Scientist: The target is guanylate kinase from Clostridium tyrobutyricum: MSKIICISGESGSGKTTIAELLEKRGYNYIESYTTRPMRFQDEEGHIFVNMDRYNKDKKSGNMVAETFFNGNYYWTLKEQYESGEKSVCVMDARGSDDLKQKELNCLCIFLKCDEKTRKNRMYLRKYGYKINNILDFEIENRIEHDRDEFKIVRCDYVVDSNRSIDEVFRCIKTIIGEF

The starting design is a 64-residue minibinder: MVEMTFEELDEIKKEYVKAYLKKTGEKIDPDKLSVFFRSIPNAIQYRIINHETGEVSEKILDLN

Structure prediction before any mutation:
């Protein structure tokens, strides 16, 4: 049975970076399917499909961690978790709950990070510099959205992610070494 | 379900710093500590990584 590491957290918490570090260490990165059109050719991060595929997968009964966001569907398939390979995925709260409800062999780790740190990371990623007096409407809206979405989180572990990525990853490795 | 505030995390770090100073005679910067935790029956198990020494310590906080 595949061991699944599910990394959850609010925007700017470092969850994608942690998942990528695990991928570099031999974890199979489970990519989600989406009906969102590619924004540019060869865009990575998702498996881009049309609504016909969504309807087919929905009828199959094999859908895992389905969500609807910004007019588009996102989902995974049970077969992606049954490869026999140790794997990592990035999830919101509802996705991690669905993994547990479907009795997948998963360990859910939530990265707890304050808003100041998350804003600085989002500004650094988008602009290459830390937050200043200039407001970014998309970042502010994302912070407000995450306050509502992440009020209640089911997880096996909580990690303080107000540390450097290397320090956070050391916590992750310690937790995973016991899995 | 595990719920712990950032204020509670700060108190855990402060307690570690006090205990470390008492045991070793050295003061450690609380910004060199990482905390992670999980729920267990009737308790919270938490661990502290001291990034200067590499030591990992564990405590169990009984819930009521």
């Amino acid at each position: 049975m595949s061991k699944i590491i599910c990394i959850s957290g609010e925007s700017g918490s470092g969850k994608t970076t942690i998942a990528e570090l695990l991928e570099k260490r031999g974890y199979n990165y489970i990519e989600s399917y989406t009906t969102r059109p590619m924004r540019f050719q060869d865009e990575e991060g998702h498996i881009f499909v049309n609504m016909d595929r969504y309807n087919k997968d929905k009828k199959s009964g094999n859908m895992v961690a389905e969500t609807f966001f910004n007019g588009n569907y996102y989902w995974t398939l049970k077969e992606q978790y049954e490869s026999g390979e140790k794997s990592v995925c990035v999830m919101d709260a509802r996705g991690s709950d669905d993994l547990k409800q479907k009795e997948l062999n998963c360990l859910c780790i939530f990265l707890k990070c304050d808003e100041k740190t998350r804003k600085n990371r989002m500004y650094l990623r988008k602009y290459g510099y830390k937050i200043n007096n200039i407001l970014d409407f998309e970042i502010e809206n994302r912070i407000e959205h995450d306050r509502d979405e992440f009020k209640i989180v089911r997880c096996d572990y909580v990690v303080d992610s107000n540390r450097s990525i290397d320090e956070v990853f050391r916590c992750i490795k310690t937790i995973i070494g016991e899995f | 379900m595990v719920e712990m505030t950032f204020e509670e995390l700060d108190e855990i770090k402060k307690e570690y710093v006090k205990a470390y100073l008492k045991k070793t005679g050295e003061k450690i910067d609380p910004d060199k500590l990482s905390v992670f935790f999980r729920s267990i029956p009737n308790a919270i198990q938490y661990r502290i990584i001291n990034h200067e020494t590499g030591e990992v310590s564990e405590k169990i906080l009984d819930l009521n």

Where does it sit?

Colleague: The binder's second strand pairs with the target's strand around Val158 and Asp160. Its third strand lies against the target helix running from Glu167 to Glu178, and its first helix reaches the target's Lys112. All structures and outcomes here come from prediction, not measurement, and real binding may differ.

Scientist: In the binder's second strand, Phe36 rests on the target's Tyr157, Val159, Cys171, Thr174 and Ile175, while Phe37 lies against Val158 and pairs backbones with it. Is Phe36Tyr with Phe37Leu predicted to raise, lower or preserve binding?

Colleague: To lower it, with no reliable pose. A hydroxyl may suit that largely nonpolar patch poorly, or leucine may cover Val158 less well; this mutant cannot separate the two.

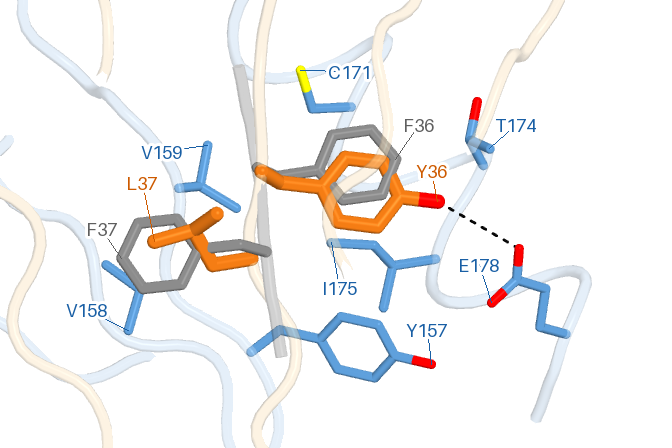
Phe36Tyr and Phe37Leu near target Tyr157, Val158, Val159 and Ile175, with old side chains gray, new ones orange and target residues blue. The close-ups each come from a single predicted structure, whose polar contacts are dashed; the description keeps to bonds found in a majority of the models.

Scientist: Binder Arg38 lies along the target's Tyr157 and hydrogen-bonds to it. After Arg38Lys, does the binder attach better?

Colleague: No, it is expected to attach less well, and its placement becomes uncertain. Lysine keeps the charge, so arginine's flat, hydrogen-bonding guanidinium group may be what suits the tyrosine.

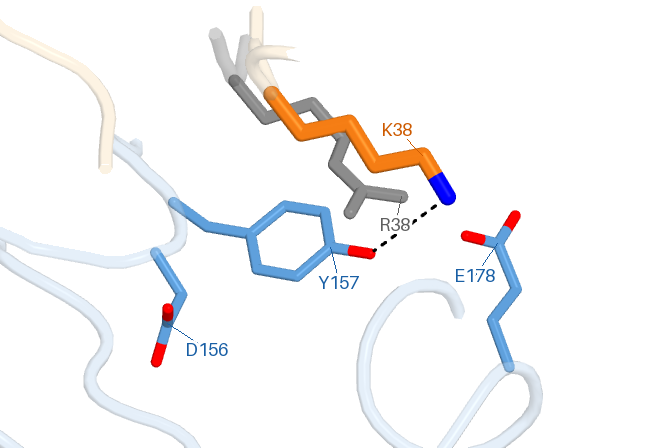
Arg38Lys beside target Asp156, Tyr157 and Glu178.

Scientist: Binder Phe36 covers the patch around target Val159, and Gly54, in the fourth strand, only grazes target Arg170. Would Phe36Leu with Gly54Asp compromise the hold?

Colleague: Yes, the prediction is a weaker hold without a settled pose. Leucine may underfill the patch, though replacing glycine could also strain the binder.

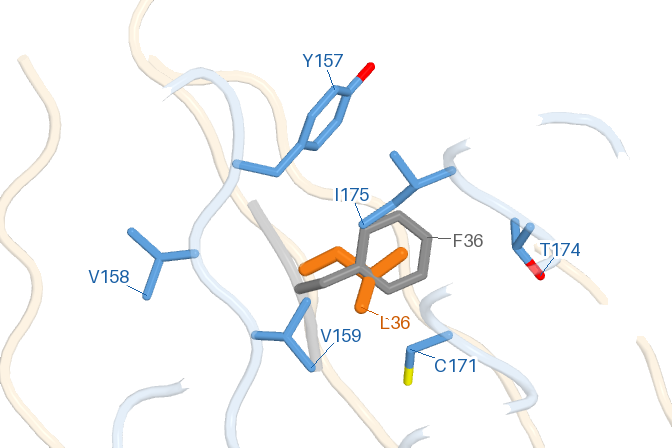
Phe36Leu among target Tyr157, Val159, Cys171, Thr174 and Ile175.

Scientist: Phe6, in the binder's first helix, leans on target Lys112, Cys113 and Asp114. What is the verdict on Phe6Arg: tighter, looser or the same?

Colleague: Looser, as modelled, and no dependable pose emerges. In this arrangement, arginine would probably give up the ring's packing and bring positive charge close to Lys112.

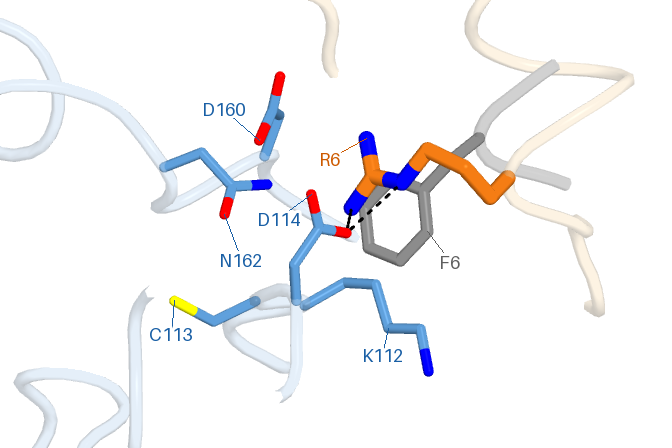
Phe6Arg near target Lys112, Cys113 and Asp114.

Scientist: Binder Pro30 sits in a loop without steady target contact, and Phe37 lies on target Val158. Is Pro30Asn with Phe37Leu deleterious to binding?

Colleague: Yes, it is predicted to be deleterious, leaving the pose unresolved. Both mutants with Leu37 fare worse, which suggests the ring matters, but neither isolates it. Losing proline could also loosen the loop.

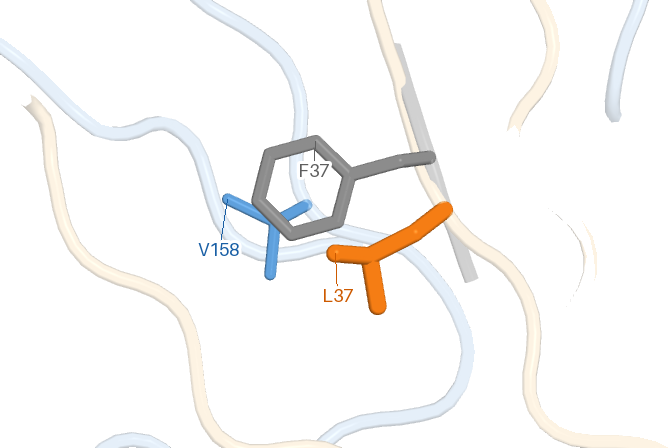
Phe37Leu beside target Val158.

Scientist: Val35, in the binder's second strand, makes a backbone hydrogen bond with target Asp160. If the binder carried Val35Leu, would binding get stronger?

Colleague: No, it is expected to weaken, with no trustworthy pose. Contacts don't explain this, since leucine offers the same backbone. Valine's branching close to the backbone favors strands and may steady this one.

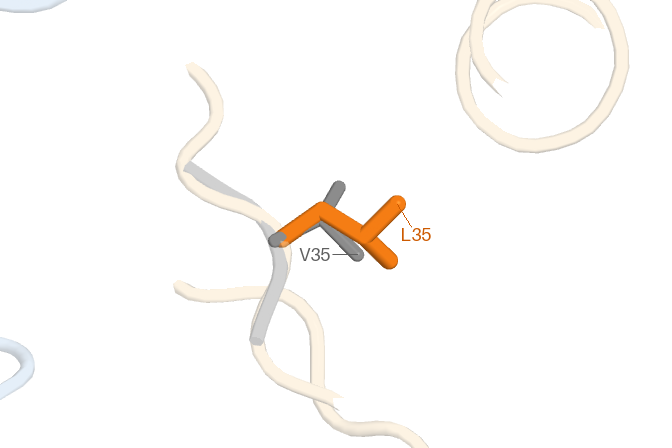
Val35Leu laid onto the earlier design's pose, with no target residue close enough to draw.

Scientist: Arg47, in the binder's third strand, forms a salt bridge with target Glu178. Does Arg47Lys raise, lower or preserve binding?

Colleague: It lowers predicted binding, and the docking becomes unclear. Positive charge alone seems insufficient; arginine reaches farther and can engage both oxygens of a carboxylate.

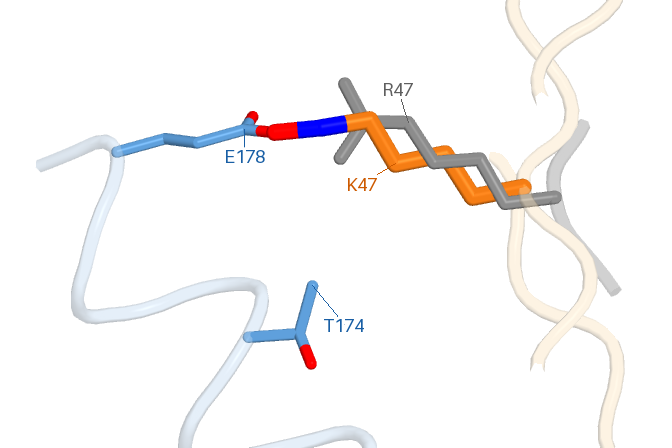
Arg47Lys near target Thr174 and Glu178.

Scientist: The binder's loop residue His51 touches target Glu167 and Arg170. Does the binder attach better after His51Glu?

Colleague: No, less well in the prediction, which finds no firm placement. Glutamate might pair with Arg170, but it would also face Glu167's negative charge and lack histidine's ring.

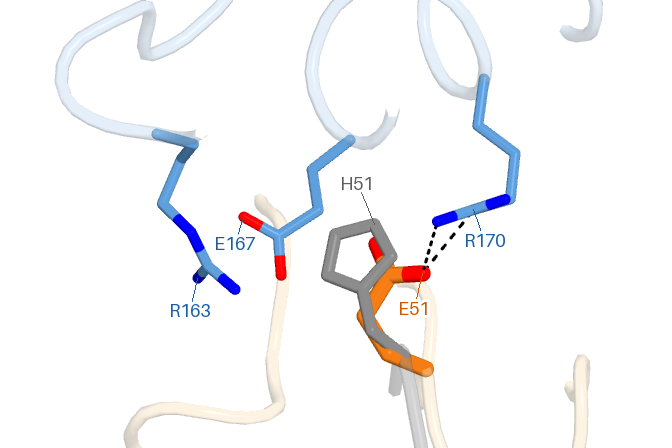
His51Glu near target Arg163, Glu167 and Arg170.

Scientist: Ser34, in the binder's second strand, brushes target Arg163, Glu167 and Cys171, while Arg47 pairs with Glu178. Would Ser34Glu with Arg47Tyr compromise the hold?

Colleague: Yes, the computed hold is far weaker, with no convincing pose. Tyrosine cannot keep the salt bridge, and glutamate may crowd the strand's edge near Glu167. Either could contribute.

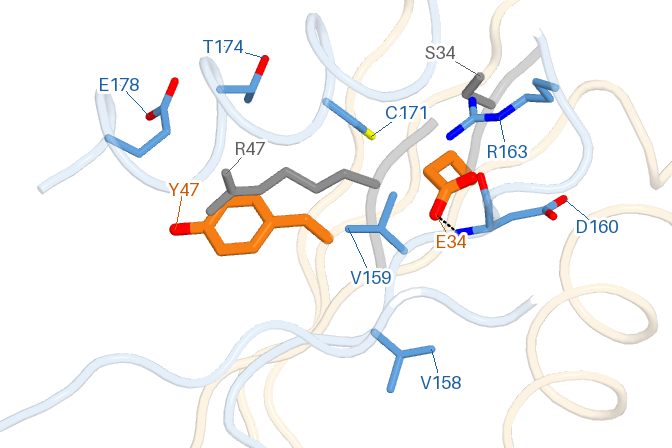
Ser34Glu and Arg47Tyr near target Asp160, Arg163, Cys171 and Glu178.

Scientist: In the binder's first helix, Phe6 covers target Lys112 to Asp114, and Lys13 forms a salt bridge with Asp160 while sitting near the like-charged Arg163. Is Phe6Tyr with Lys13Asp tighter, looser or the same?

Colleague: Much looser, by prediction, and without a clear pose. Aspartate would replace attraction to Asp160 with repulsion, a plausible cause, although the added hydroxyl is not tested alone.

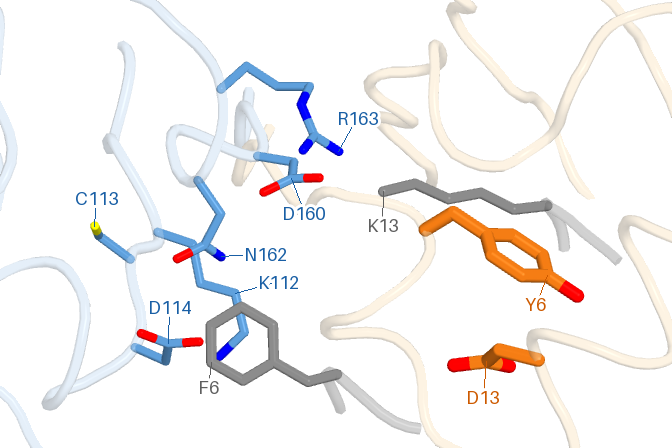
Phe6Tyr and Lys13Asp laid onto the earlier design's pose, near target Lys112, Asp114, Asp160 and Arg163.

Scientist: Met1, at the binder's tip, touches target Ile152, and Lys13 pairs with Asp160. Is Met1Trp with Lys13Tyr deleterious?

Colleague: Yes, predicted binding falls and the pose is uncertain. Both substitutions exchange a flexible chain for a bulky aromatic group, and either might fit poorly.

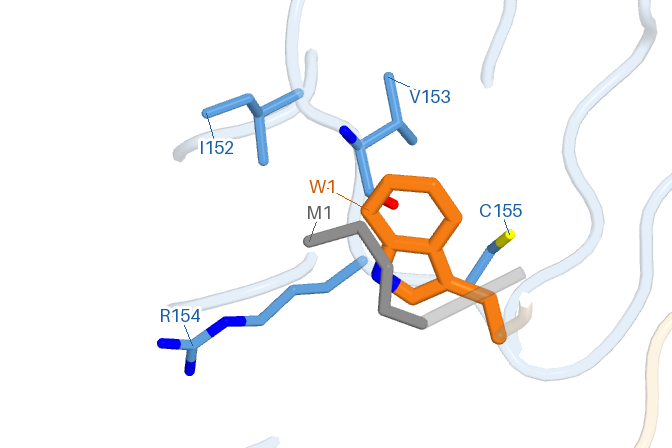
Met1Trp laid onto the earlier design's pose, near target Ile152, Val153, Arg154 and Cys155.

Scientist: Binder Lys13 lies between attraction to target Asp160 and repulsion from Arg163. If the binder carried Lys13Met alone, would binding get stronger?

Colleague: Yes, it is predicted to get much stronger, and this mutant becomes the running best. Met13 gives up the salt bridge and nestles against target Lys112 and Asp160. A flexible, neutral chain probably fits along their carbon atoms while avoiding nearby positive charges.

The binder's N-terminal end also rearranges. Val2 now lies against target Cys155 and pairs backbones with it, and Glu3 touches Arg154. Met1 leaves Ile152, and Phe6 leaves Cys113 and Asp114. The gain may owe much to this wider change.

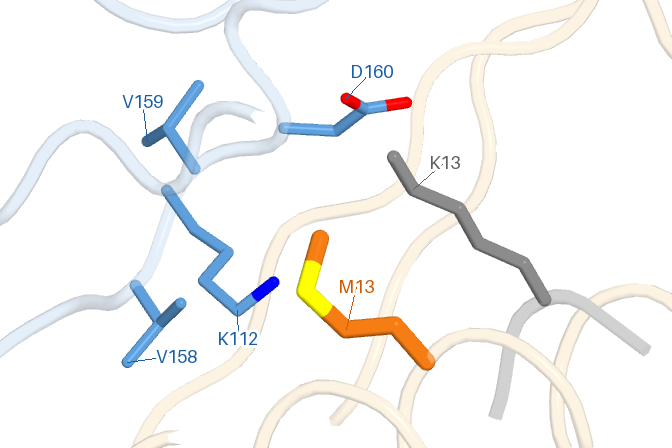
Lys13Met near target Lys112, Val158, Val159 and Asp160, with the old binder laid onto the new pose.

Scientist: With Met13 carried forward, Met4 in the binder's first strand makes a backbone hydrogen bond with target Val153. Does Met4Pro raise, lower or preserve binding?

Colleague: It sharply lowers predicted binding, and no reliable pose remains. Proline lacks an amide hydrogen and restricts the backbone, so it probably disrupts the strand pairing.

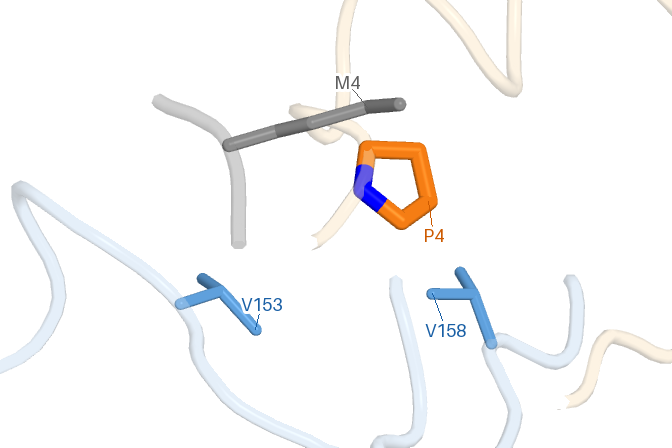
Met4Pro laid onto the earlier design's pose, beside target Val153 and Val158.

Scientist: Asp10, in the binder's first helix, forms a salt bridge with target Lys112 near the like-charged Asp114, and Arg38 lies on Tyr157 and hydrogen-bonds to it. After Asp10Glu with Arg38Ala, does the binder attach better?

Colleague: No, it is expected to attach far less well, its position undetermined. Alanine cannot reproduce the tyrosine contact, which fits the Arg38Lys result. The longer glutamate might also misplace its charge.

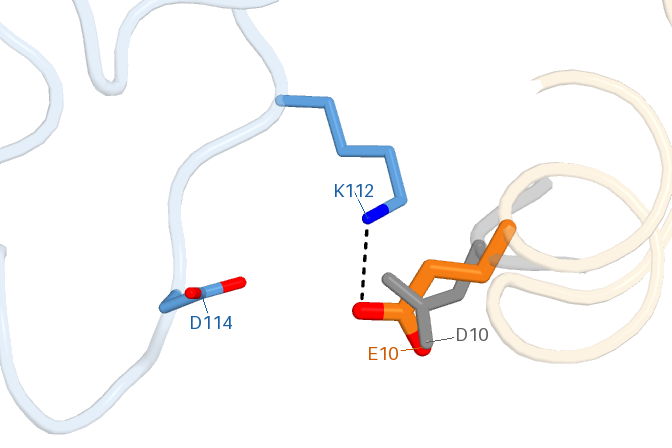
Asp10Glu beside target Lys112 and Asp114.

Scientist: Binder Phe36 still covers the patch around target Val159, and His51 touches Glu167 and now hydrogen-bonds to Arg170. Would Phe36Val with His51Arg compromise the hold?

Colleague: Yes, severely in the model, which cannot place the binder with confidence. Valine probably leaves much of the patch uncovered, and the new arginine may repel Arg170. Their shares are unknown.

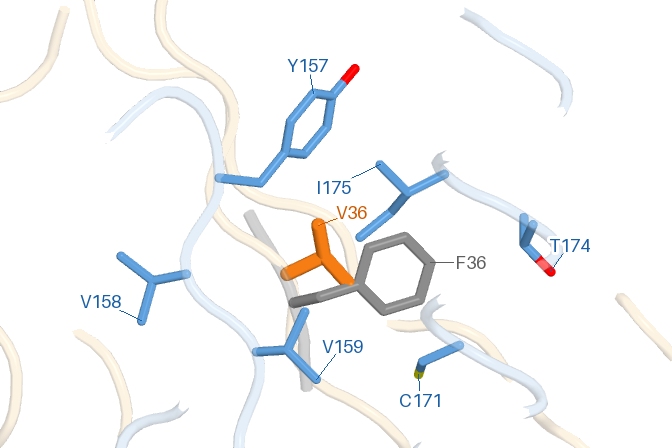
Phe36Val among target Tyr157, Val159, Cys171, Thr174 and Ile175.

Scientist: Binder Met1 now rests on target Lys100, Arg154 and Cys155, and the loop residue Asp31 hydrogen-bonds to Arg163 through its backbone. Is Met1Ile with Asp31Phe tighter, looser or the same?

Colleague: The prediction is far looser. Ile1 touches only Cys155, Phe31 keeps the backbone bond, and binder Arg47 loses a hydrogen bond it makes to target Tyr157 in the running best. Isoleucine's shorter reach or the loss of negative charge near Arg163 could matter, but the contacts only partly explain so large a drop.

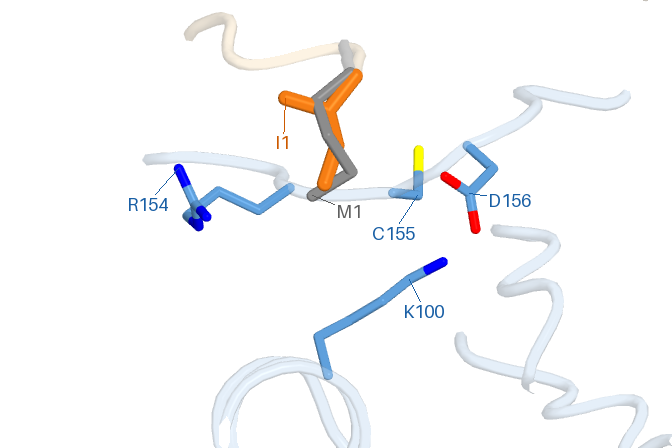
Met1Ile near target Lys100, Arg154, Cys155 and Asp156.

Scientist: In the running best, binder Phe6 rests on target Glu10 and Lys112 and pairs backbones with Lys151. Ile49, in the third strand, lies on target Arg170 and Cys171. Is Phe6Arg with Ile49Met deleterious?

Colleague: No, it is predicted to be highly advantageous and becomes the running best. Arg6 keeps the backbone bond, forms a salt bridge with target Glu10 and lies against Arg147, despite like charges there and at Arg118. Met49 keeps isoleucine's partners. Binder Arg47's bond to Tyr157 is lost here too, so it seems dispensable.

Phe6Arg fares worse in the starting design, but in the Met13 pose this position already touches Glu10, which may give arginine a partner. Met49 could also contribute, so neither substitution earns the credit alone.

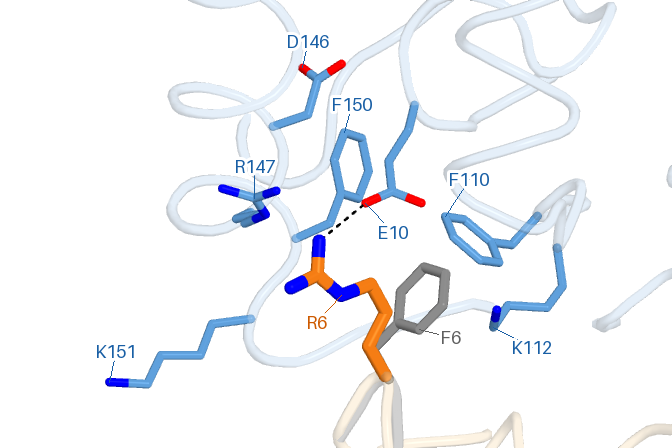
Phe6Arg near target Glu10, Lys112, Arg147 and Lys151.

Scientist: Which design is best overall?

Colleague: The one carrying Phe6Arg, Lys13Met and Ile49Met. It has a confidently modelled interface and is predicted to bind far better than the start: MVEMTREELDEIMKEYVKAYLKKTGEKIDPDKLSVFFRSIPNAIQYRIMNHETGEVSEKILDLN

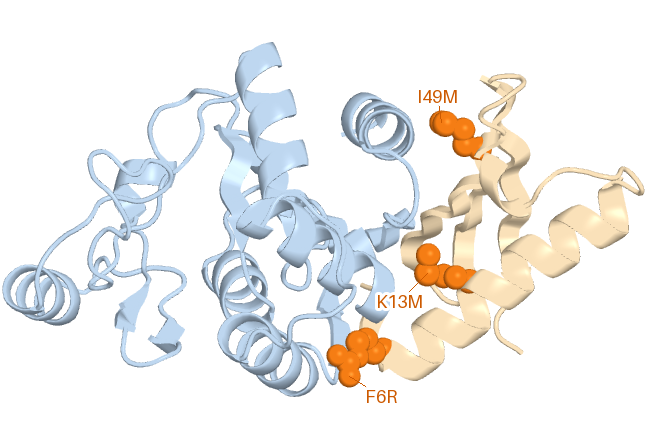
The final complex, with the target pale blue, the binder pale orange and the side chains changed by Phe6Arg, Lys13Met and Ile49Met as orange spheres.

Scientist: What does this target want from a binder?

Colleague: The predictions favor backbone pairing along two stretches: binder Val2, Met4 and Arg6 with target Cys155, Val153 and Lys151, and binder Val35 and Phe37 with target Asp160 and Val158.

They favor nonpolar side chains over that core: Phe36 on the patch around target Val159 and Ile175, Phe37 and Leu9 on Val158, and a flexible, neutral Met13 between Lys112 and Asp160. Methionine also serves at binder positions 1 and 49. The preference for both phenylalanines rests on paired substitutions, so it is less certain.

Around the edge, they favor binder Arg38 on target Tyr157, Arg47 opposite Glu178, Asp10 by Lys112 and His51 between Glu167 and Arg170. Arg6 by target Glu10 is supported only alongside Met13 and Met49.

They disfavor proline at binder position 4, leucine at 35, lysine at 38 or 47, glutamate at 51 and probably either charge at 13. Even conservative substitutions can cost predicted binding here, and a salt bridge may be worth trading for a better fit.